# Binder replacements against a Dyadobacter bleomycin resistance protein

The target is a bleomycin resistance protein from Dyadobacter.

Target sequence: MLTDINPKLPMRDKAVTKDFYLNKLGFEQFGSDIYEDYLMVKKDNIQIHFFEFKEIDPKENYGMVYIRTNDIEKWYQLALDQKVSIPTAGHLQIKPWRQKEFAILDPDSNLLTFGESL

Starting minibinder sequence: NMPEYLVSVKEDDIDEYEFEAEDEEAALAEAKVAAKEIAAENGWSIDRVTATLFEKDGESWVFVRLIR

Here is the predicted structure of the unmutated complex.
């Protein structure tokens, strides 16, 4: 029985990524912080891990995750209040597959899509 | 054709109502009434629901505003 899956995303600068996820999105760091090239964050039941990739071109970063929530309007308002980057087609909407969705870009252009079923 | 709107009303479950209105002001007025009716029909307190207005854009419904 598989029990969990946790995405691993690239980051160029650990301090920048820490500030974004902890201070803007309200995630918490966990695990050991002694590895300068790795970061682990969690919120509720989900974890996101980051590995250092200083040379990544953000325009070529295909890192993406889909995050399910039962409170998507709260998360959307948080993103607006914190002035998080929302791509042009990423504002909150109901998709034809009956999901409320919005998307944000982190500092390295990883795409986080939030979804809630109707 | 008149613009199409949807109000989403959420508490421990979610319900929705699609309608047409002349503009956003008219849509907001109808959505407020619908949210109260939906809350009552589901046994939800109006003070506890999240009601959200959307407008149709192609195959999607685009966020307009939260309804208090």
């Amino acid at each position: 029985m598989l029990t969990d899956i946790n995405p691993k995303l690239p980051m160029r600068d650990k301090a920048v990524t820490k500030d974004f996820y902890l201070n803007k999105l309200g995630f918490e760091q966990f695990g050991s912080d002694i590895y300068e090239d790795y970061l682990m964050v969690k919120k509720d039941n989900i974890q996101i891990h980051f590995f250092e990739f200083k040379e990544i071109d953000p325009k070529e970063n295909y890192g993406m995750v889909y995050i399910r929530t039962n409170d998507i309007e709260k998360w959307y308002q948080l993103a607006l209040d914190q002035k998080v980057s929302i791509p042009t087609a990423g504002h909150l909407q109901i998709k034809p597959w009956r999901q409320k969705e919005f998307a944000i870009l982190d500092p390295d252009s990883n795409l986080l899509t939030f979804g809630e079923s109707l | 054709n008149m613009p199409e709107y949807l109000v989403s009303v959420k508490e421990d479950d979610i319900d929705e109502y699609e309608f047409e209105a002349e503009d956003e002001e008219a849509a907001l007025a109808e959505a407020k009434v619908a949210a109260k009716e939906i809350a009552a029909e589901n046994g939800w307190s109006i003070d506890r629901v999240t009601a959200t207005l959307f407008e149709k854009d192609g195959e999607s419904w685009v966020f307009v505003r939260l309804i208090r």

All structures and changes in binding described here are computed predictions, not measurements.

## 1. L6I+F54I

Predicted affinity for the L6I+F54I variant goes down. In the parent sequence, L6 rests against the target's I94, and F54 covers its Q93, I94 and K100. Isoleucine is also hydrophobic, but it branches close to the backbone and lacks a flat ring, so it may fit this patch less well. The variant cannot be placed reliably on the target, and the starting sequence remains the parent.

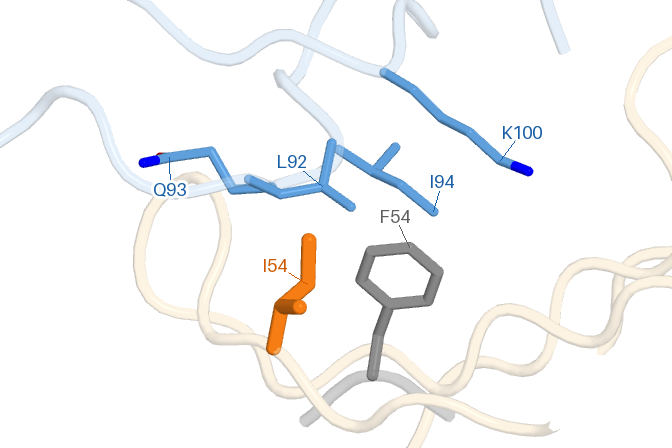
F54I laid onto the parent's pose, with the old side chain gray, the new one orange and target residues L92, Q93, I94 and K100 blue. These views use one predicted model apiece and draw its polar contacts as dashes; the text counts only contacts that most of the models share.

## 2. S8D+T52R

Modelled engagement of the target by the S8D+T52R variant wanes. The parent's S8 hydrogen-bonds to target K100, and its T52 to target E73. Each replacement offers the opposite charge to its partner, yet no dependable pose emerges. Arginine may be too long for the space that threonine occupies, although this variant cannot separate the two changes. Neither is kept.

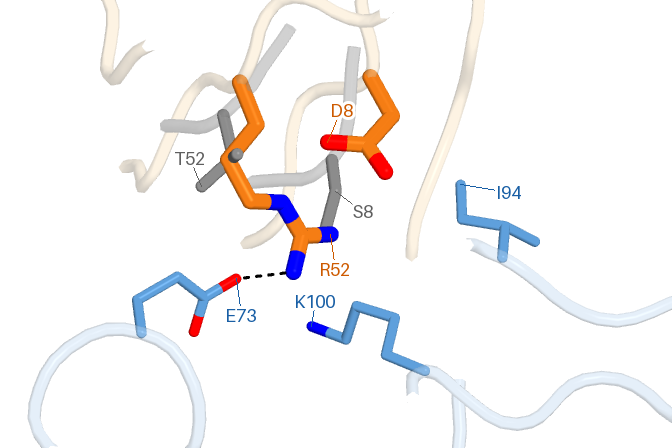
T52R and S8D with target residues E73, I94 and K100.

## 3. I14L+E16D+F54Y+E59Y

The complex formed by the target and the binder bearing I14L+E16D+F54Y+E59Y is likely looser than with the parent sequence, which stays. In the parent, I14 lies against target L118, E16 forms a salt bridge with target R98, and E59 touches target P96. The variant reshapes or shortens these side chains and adds a hydroxyl to the F54 ring beside target I94. Its position is uncertain, so no particular contact explains the loss.

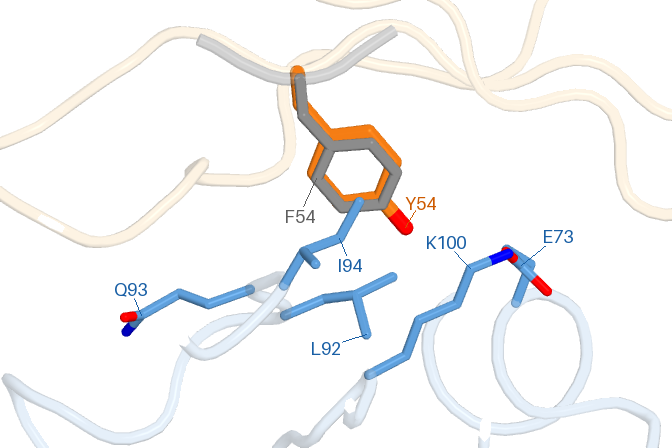
F54Y among target residues E73, L92, Q93, I94 and K100.

## 4. L6D+F63H

After L6D+F63H, the predicted affinity for the target is lower. Both original side chains meet hydrophobic surface: L6 at target I94, and F63 at target Y76 and L92. Aspartate and histidine are more costly to remove from water, which plausibly makes them poorer partners for these residues. The model finds no convincing arrangement, and the parent is retained.

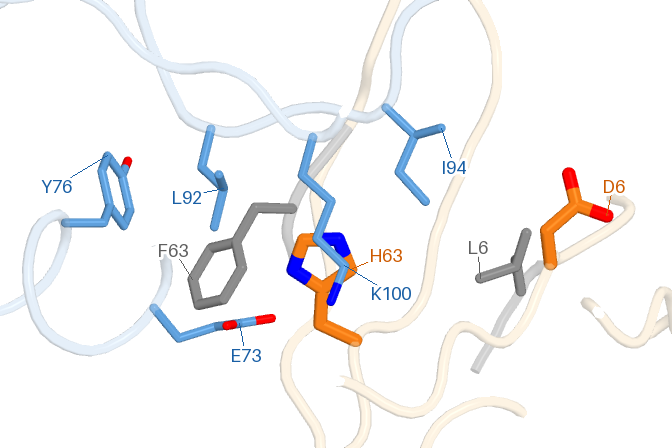
F63H and L6D superimposed on the parent's pose, near target residues Y76, L92 and I94.

## 5. L6V+E16D+F54Y+E59D

With L6V+E16D+F54Y+E59D, the binder is expected to hold the target less firmly. Three side chains become shorter: those reaching the target's I94, R98 and P96 from binder positions 6, 16 and 59. E16D and F54Y recur from variant 3, again without a reliable pose, but they occur together both times and neither can be singled out. The parent is unchanged.

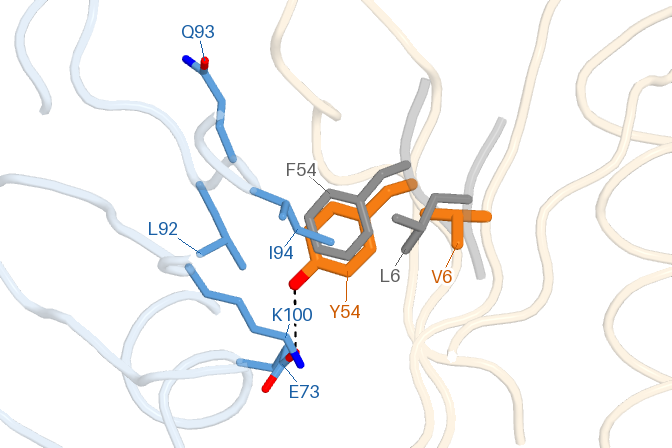
F54Y and L6V beside target residues Q93, I94 and K100.

## 6. K10V+E16Q+F54L+F63A

As for K10V+E16Q+F54L+F63A, the binder ends up binding worse in the prediction. The parent's K10 forms salt bridges with target E73 and E116 and hydrogen-bonds to the backbone of target N70. A valine side chain can do none of this. The variant also neutralizes the partner of target R98 and removes the rings at binder positions 54 and 63. It has no well-defined pose and is set aside.

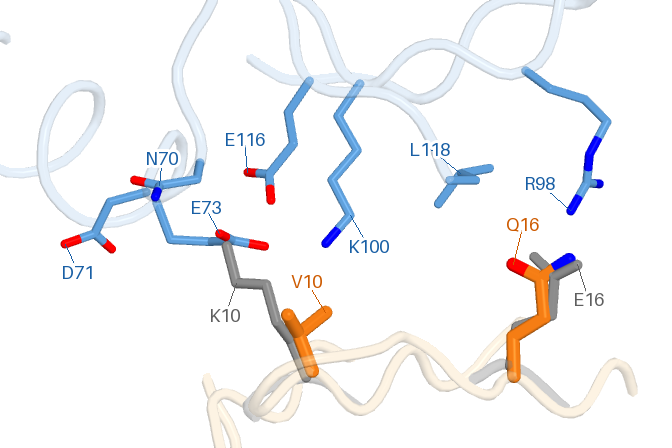
K10V and E16Q laid onto the parent's pose, with target residues N70, E73, R98 and E116.

## 7. S8D+T50I+S60N+V62S

Predicted affinity for the S8D+T50I+S60N+V62S variant goes up. D8 turns the hydrogen bond with target K100 into a salt bridge, despite lying near the like charge of target E73. N60 and S62 both hydrogen-bond to target Q93, which their predecessors only graze. I50 continues to rest on target E73, while binder T52 loses its hydrogen bond to that residue.

The new polar contacts plausibly share the credit. Because S8D is accommodated here, suspicion for variant 2 shifts toward T52R. This variant becomes the parent sequence.

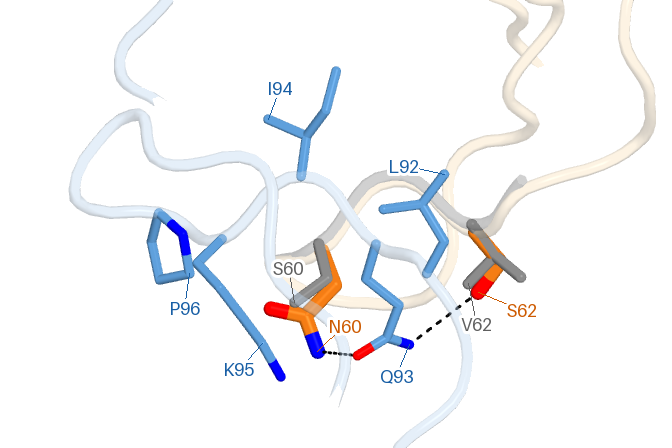
S60N and V62S alongside target residues L92 to P96.

## 8. K10E+E16Q+D57N+L66E

Modelled engagement of the target by the K10E+E16Q+D57N+L66E variant wanes sharply. K10E reverses the charge that sits between target E73 and E116, and L66E puts another acid where leucine touches target E73. Repulsion is a reasonable inference, though no trustworthy pose confirms it. E16Q also gives up the charge facing target R98, while D57N alters a residue that only brushes target Q93. The parent stays.

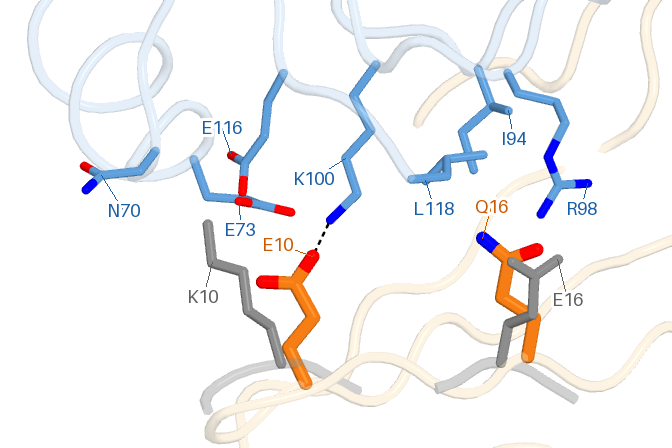
K10E and E16Q with target residues N70, E73, R98 and E116.

## 9. D8E+K10R+I50V+L66F

The complex with the binder bearing D8E+K10R+I50V+L66F is likely looser than with the parent sequence. E8 and R10 reproduce the parent's salt bridges, V50 still touches target E73, and F66 extends its contact from target E73 to Y76 and Q77. However, binder L6 no longer rests on target I94. Larger side chains may shift the fit, but the contacts do not clearly explain the decline. The variant is dropped.

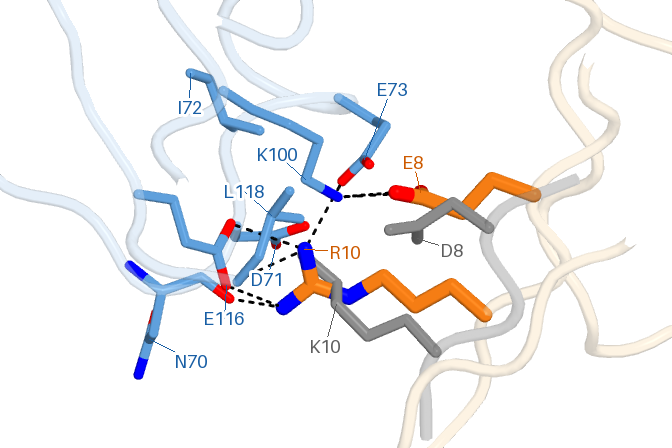
K10R and D8E near target residues N70, E73, K100 and E116.

## 10. W44Y+S62I

After W44Y+S62I, the predicted affinity is much lower. The isoleucine side chain cannot make the hydrogen bond from S62 to target Q93, and it is bulkier than either serine or the original valine. W44 lies in a binder loop with no lasting target contact, so its replacement could act through the binder's own fold. The pose is unresolved, and the parent is kept.

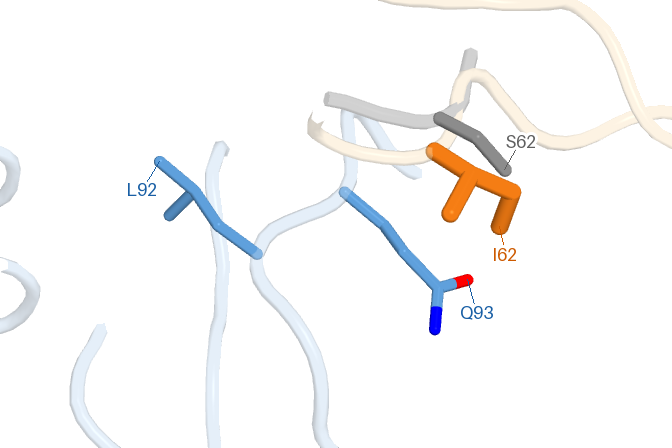
S62I next to target residues L92 and Q93.

## 11. E16L+F63Y

With E16L+F63Y, the binder is expected to hold the target more firmly. L16 gives up the salt bridge with target R98 and makes only glancing contact with target L118, so that bridge appears dispensable. Y63 preserves phenylalanine's packing against target Y76 and L92 and the backbone hydrogen bond to L92. No new hydrogen bond accounts for the gain, which cannot be assigned to either replacement. Both enter the parent sequence.

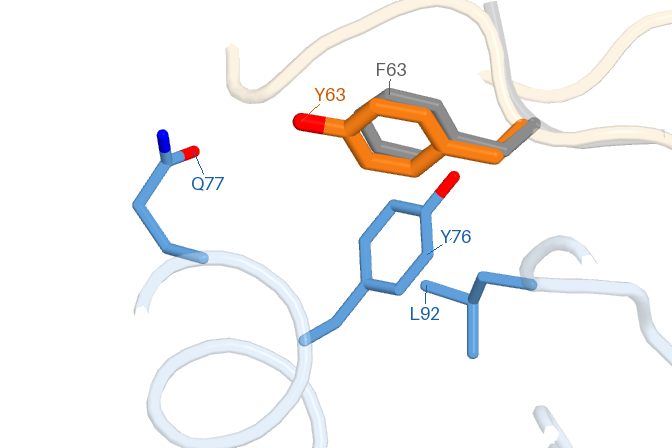
F63Y with target residues Y76, Q77 and L92.

## 12. D8E+I14L+E59A+N60R

As for D8E+I14L+E59A+N60R, the binder ends up binding far worse in the prediction. N60R replaces a compact hydrogen-bonding partner of target Q93 with a long, charged side chain. D8E lengthens the partner of target K100, I14L reshapes the contact with target L118, and E59A trims a residue that scarcely reaches target P96. Without a credible pose the cause remains open, and the parent stands.

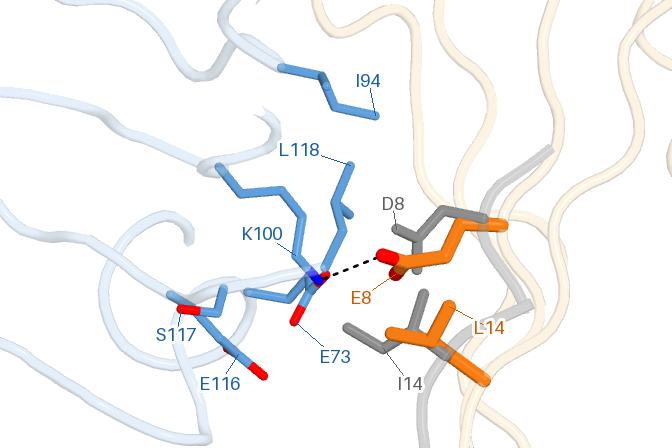
D8E and I14L with target residues E73, K100 and L118.

## 13. L6A+S62M

Predicted affinity for the L6A+S62M variant goes down steeply. Alanine removes most of the side chain that meets target I94, while methionine puts a long, nonpolar group in place of the hydroxyl bonded to target Q93. Lost packing at one position and crowding at the other are both plausible. The variant has no secure placement and is not carried forward.

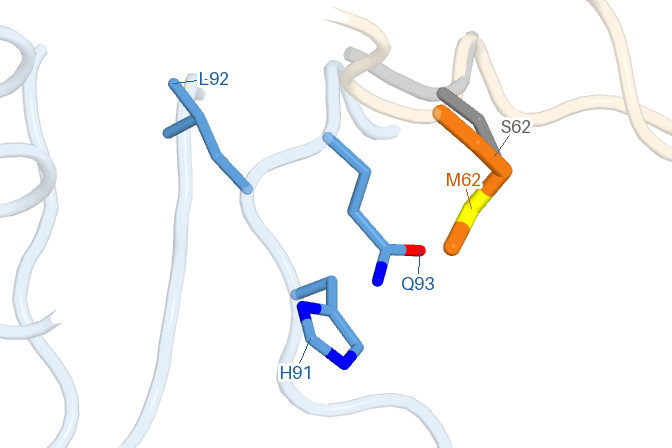
S62M beside target residues H91, L92 and Q93.

## 14. K10Y+E59H+N60D+L66Q

Modelled engagement of the target by the K10Y+E59H+N60D+L66Q variant wanes greatly. Tyrosine cannot supply the positive charge that K10 offers target E73 and E116. Aspartate loses the hydrogen-bond donor that N60 presents near target Q93, and the other replacements alter contacts with target P96 and E73. Removal of the lysine is a likely contributor, though the pose is too uncertain to show it. The parent remains.

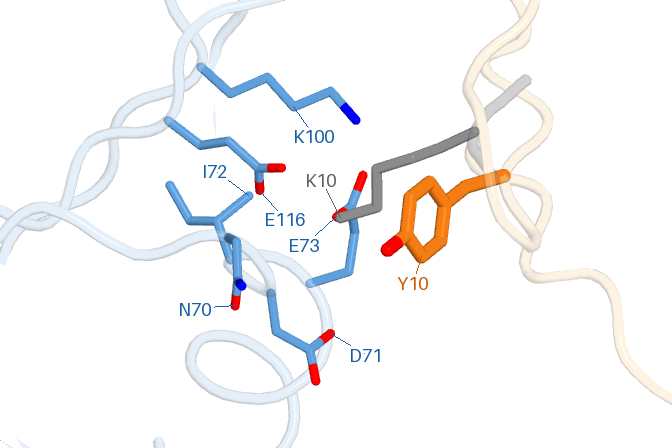
K10Y among target residues N70, E73, K100 and E116.

## 15. D8Q+K10V+F54R+Y63M

The complex with the binder bearing D8Q+K10V+F54R+Y63M is likely far looser than with the parent sequence. The variant removes the charges that pair with target K100, E73 and E116. It also puts arginine where F54 covers target L92, Q93 and I94, and takes away the ring facing target Y76. With ionic and aromatic contacts disturbed together, no reliable pose is found, and the variant is discarded.

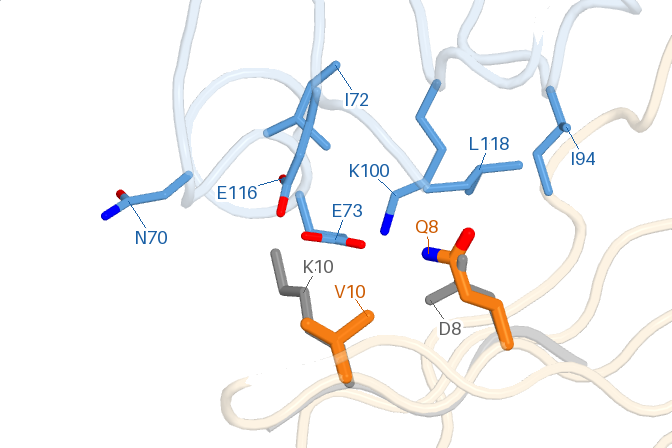
K10V and D8Q superimposed on the parent's pose, with target residues N70, E73, K100 and E116.

## 16. Y17E+W61F

After Y17E+W61F, the predicted affinity is higher. F61 keeps the backbone hydrogen bond with target I94, although the smaller ring no longer packs against that residue. Binder L66 also loses contact with target E73, and position 17 has no sustained target contact before or after. The contacts do not explain the gain, but they suggest that the backbone pairing does not need tryptophan. This variant becomes the parent.

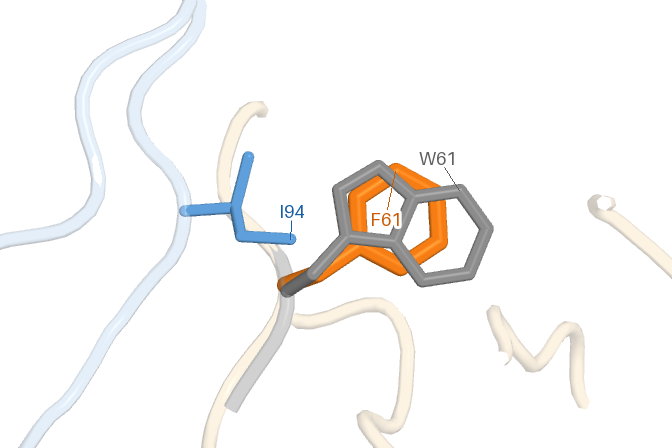
W61F beside target residue I94.

## 17. L6Y+S62R

With L6Y+S62R, the binder is expected to hold the target much less firmly. Both side chains grow, one against target I94 and the other where serine hydrogen-bonds to target Q93. Arginine can donate hydrogen bonds, so at position 62 its size or charge may be the obstacle, although L6Y could also be responsible. The model cannot settle on a pose, and the parent is retained.

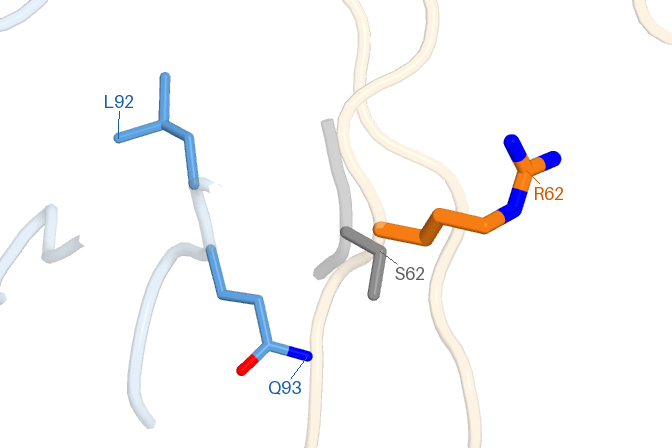
S62R laid onto the parent's pose, next to target residues L92 and Q93.

## 18. K36A+E37K+S45D+A51V

As for K36A+E37K+S45D+A51V, the binder ends up binding better in the prediction. None of these positions touches the target consistently: 36 and 37 lie in the binder's helix, 45 in a loop and 51 in its third strand. Binder S62 even loses its hydrogen bond to target Q93. Alanine suits helices and valine suits strands, so a steadier fold is possible, but the contacts offer no explanation. All four replacements enter the parent sequence.

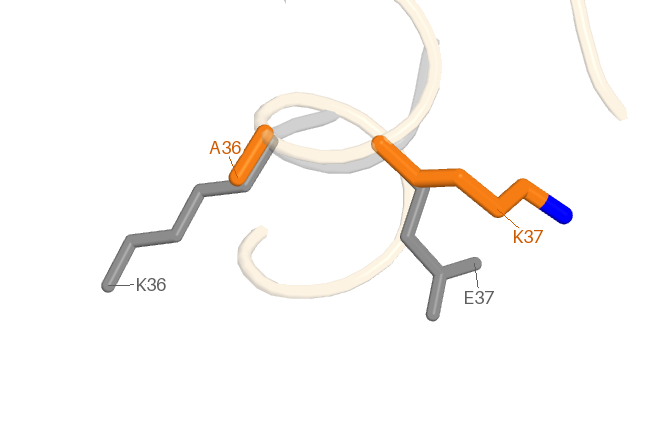
K36A and E37K, with no target residue close enough to be drawn.

## 19. D8G+T52K+E59K+S62E

Predicted affinity for the D8G+T52K+E59K+S62E variant goes down substantially. Glycine removes the salt bridge with target K100 and may loosen the binder's first strand. The other replacements put long, charged side chains where the parent only skims the target: position 52 near E73, 59 near P96, and 62 near L92 and Q93. As in variant 2, offering target E73 a positive partner from position 52 yields no dependable pose. The parent stays.

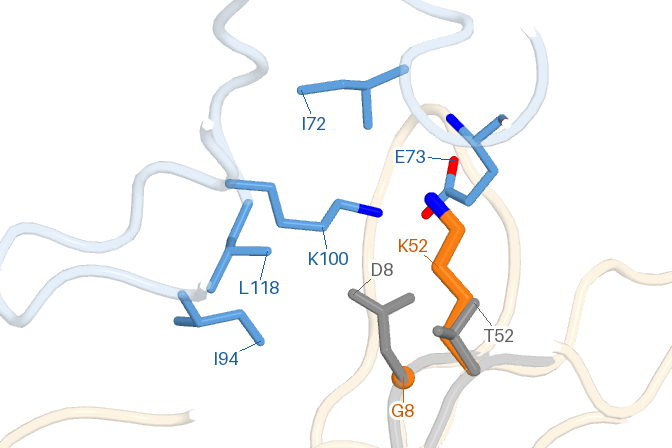
D8G and T52K with target residues E73, I94 and K100.

## What the target wants from a binder

The best design is variant 18, which carries the replacements from variants 7, 11 and 16 along with its own. It has a confidently modelled interface and is predicted to bind far better than the starting sequence.

Final sequence: NMPEYLVDVKEDDIDLEEFEAEDEEAALAEAKVAAAKIAAENGWDIDRVIVTLFEKDGENFSYVRLIR

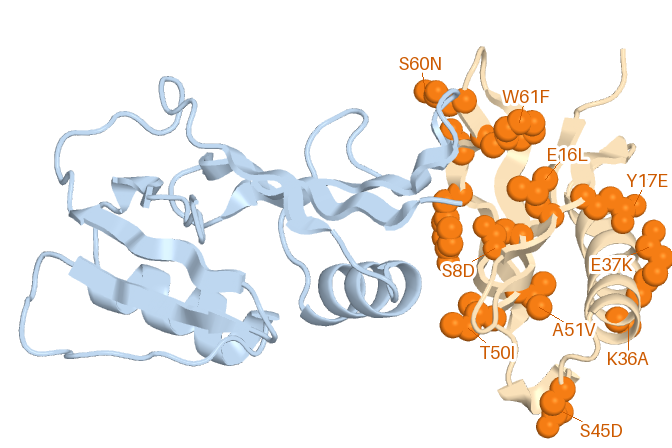
The whole final complex, with the target pale blue, the binder pale orange and side chains that differ from the start as orange spheres.

The predictions favor a binder whose fourth strand pairs with the target's backbone, through position 61 to I94 and position 63 to L92. Phenylalanine serves at 61, and tyrosine or phenylalanine at 63 covers target Y76 and L92. Around this pairing, binder L6 meets target I94, F54 covers target L92 to I94, and N60 hydrogen-bonds to target Q93. Aliphatic side chains complete the surface, with I14 and L16 on target L118 and I50 on target E73.

The favored charges are aspartate at binder position 8, facing target K100, and lysine at position 10, bridging target E73 and E116 while bonding to the backbone of N70. A salt bridge to target R98 appears unnecessary.

The predictions disfavor replacing binder L6, K10 or F54, even conservatively, or putting histidine, alanine or methionine at 63. They also weigh against long basic side chains at 52 and anything larger than valine at 62. Because every variant combines several replacements, these preferences are inferences from recurring patterns rather than isolated effects.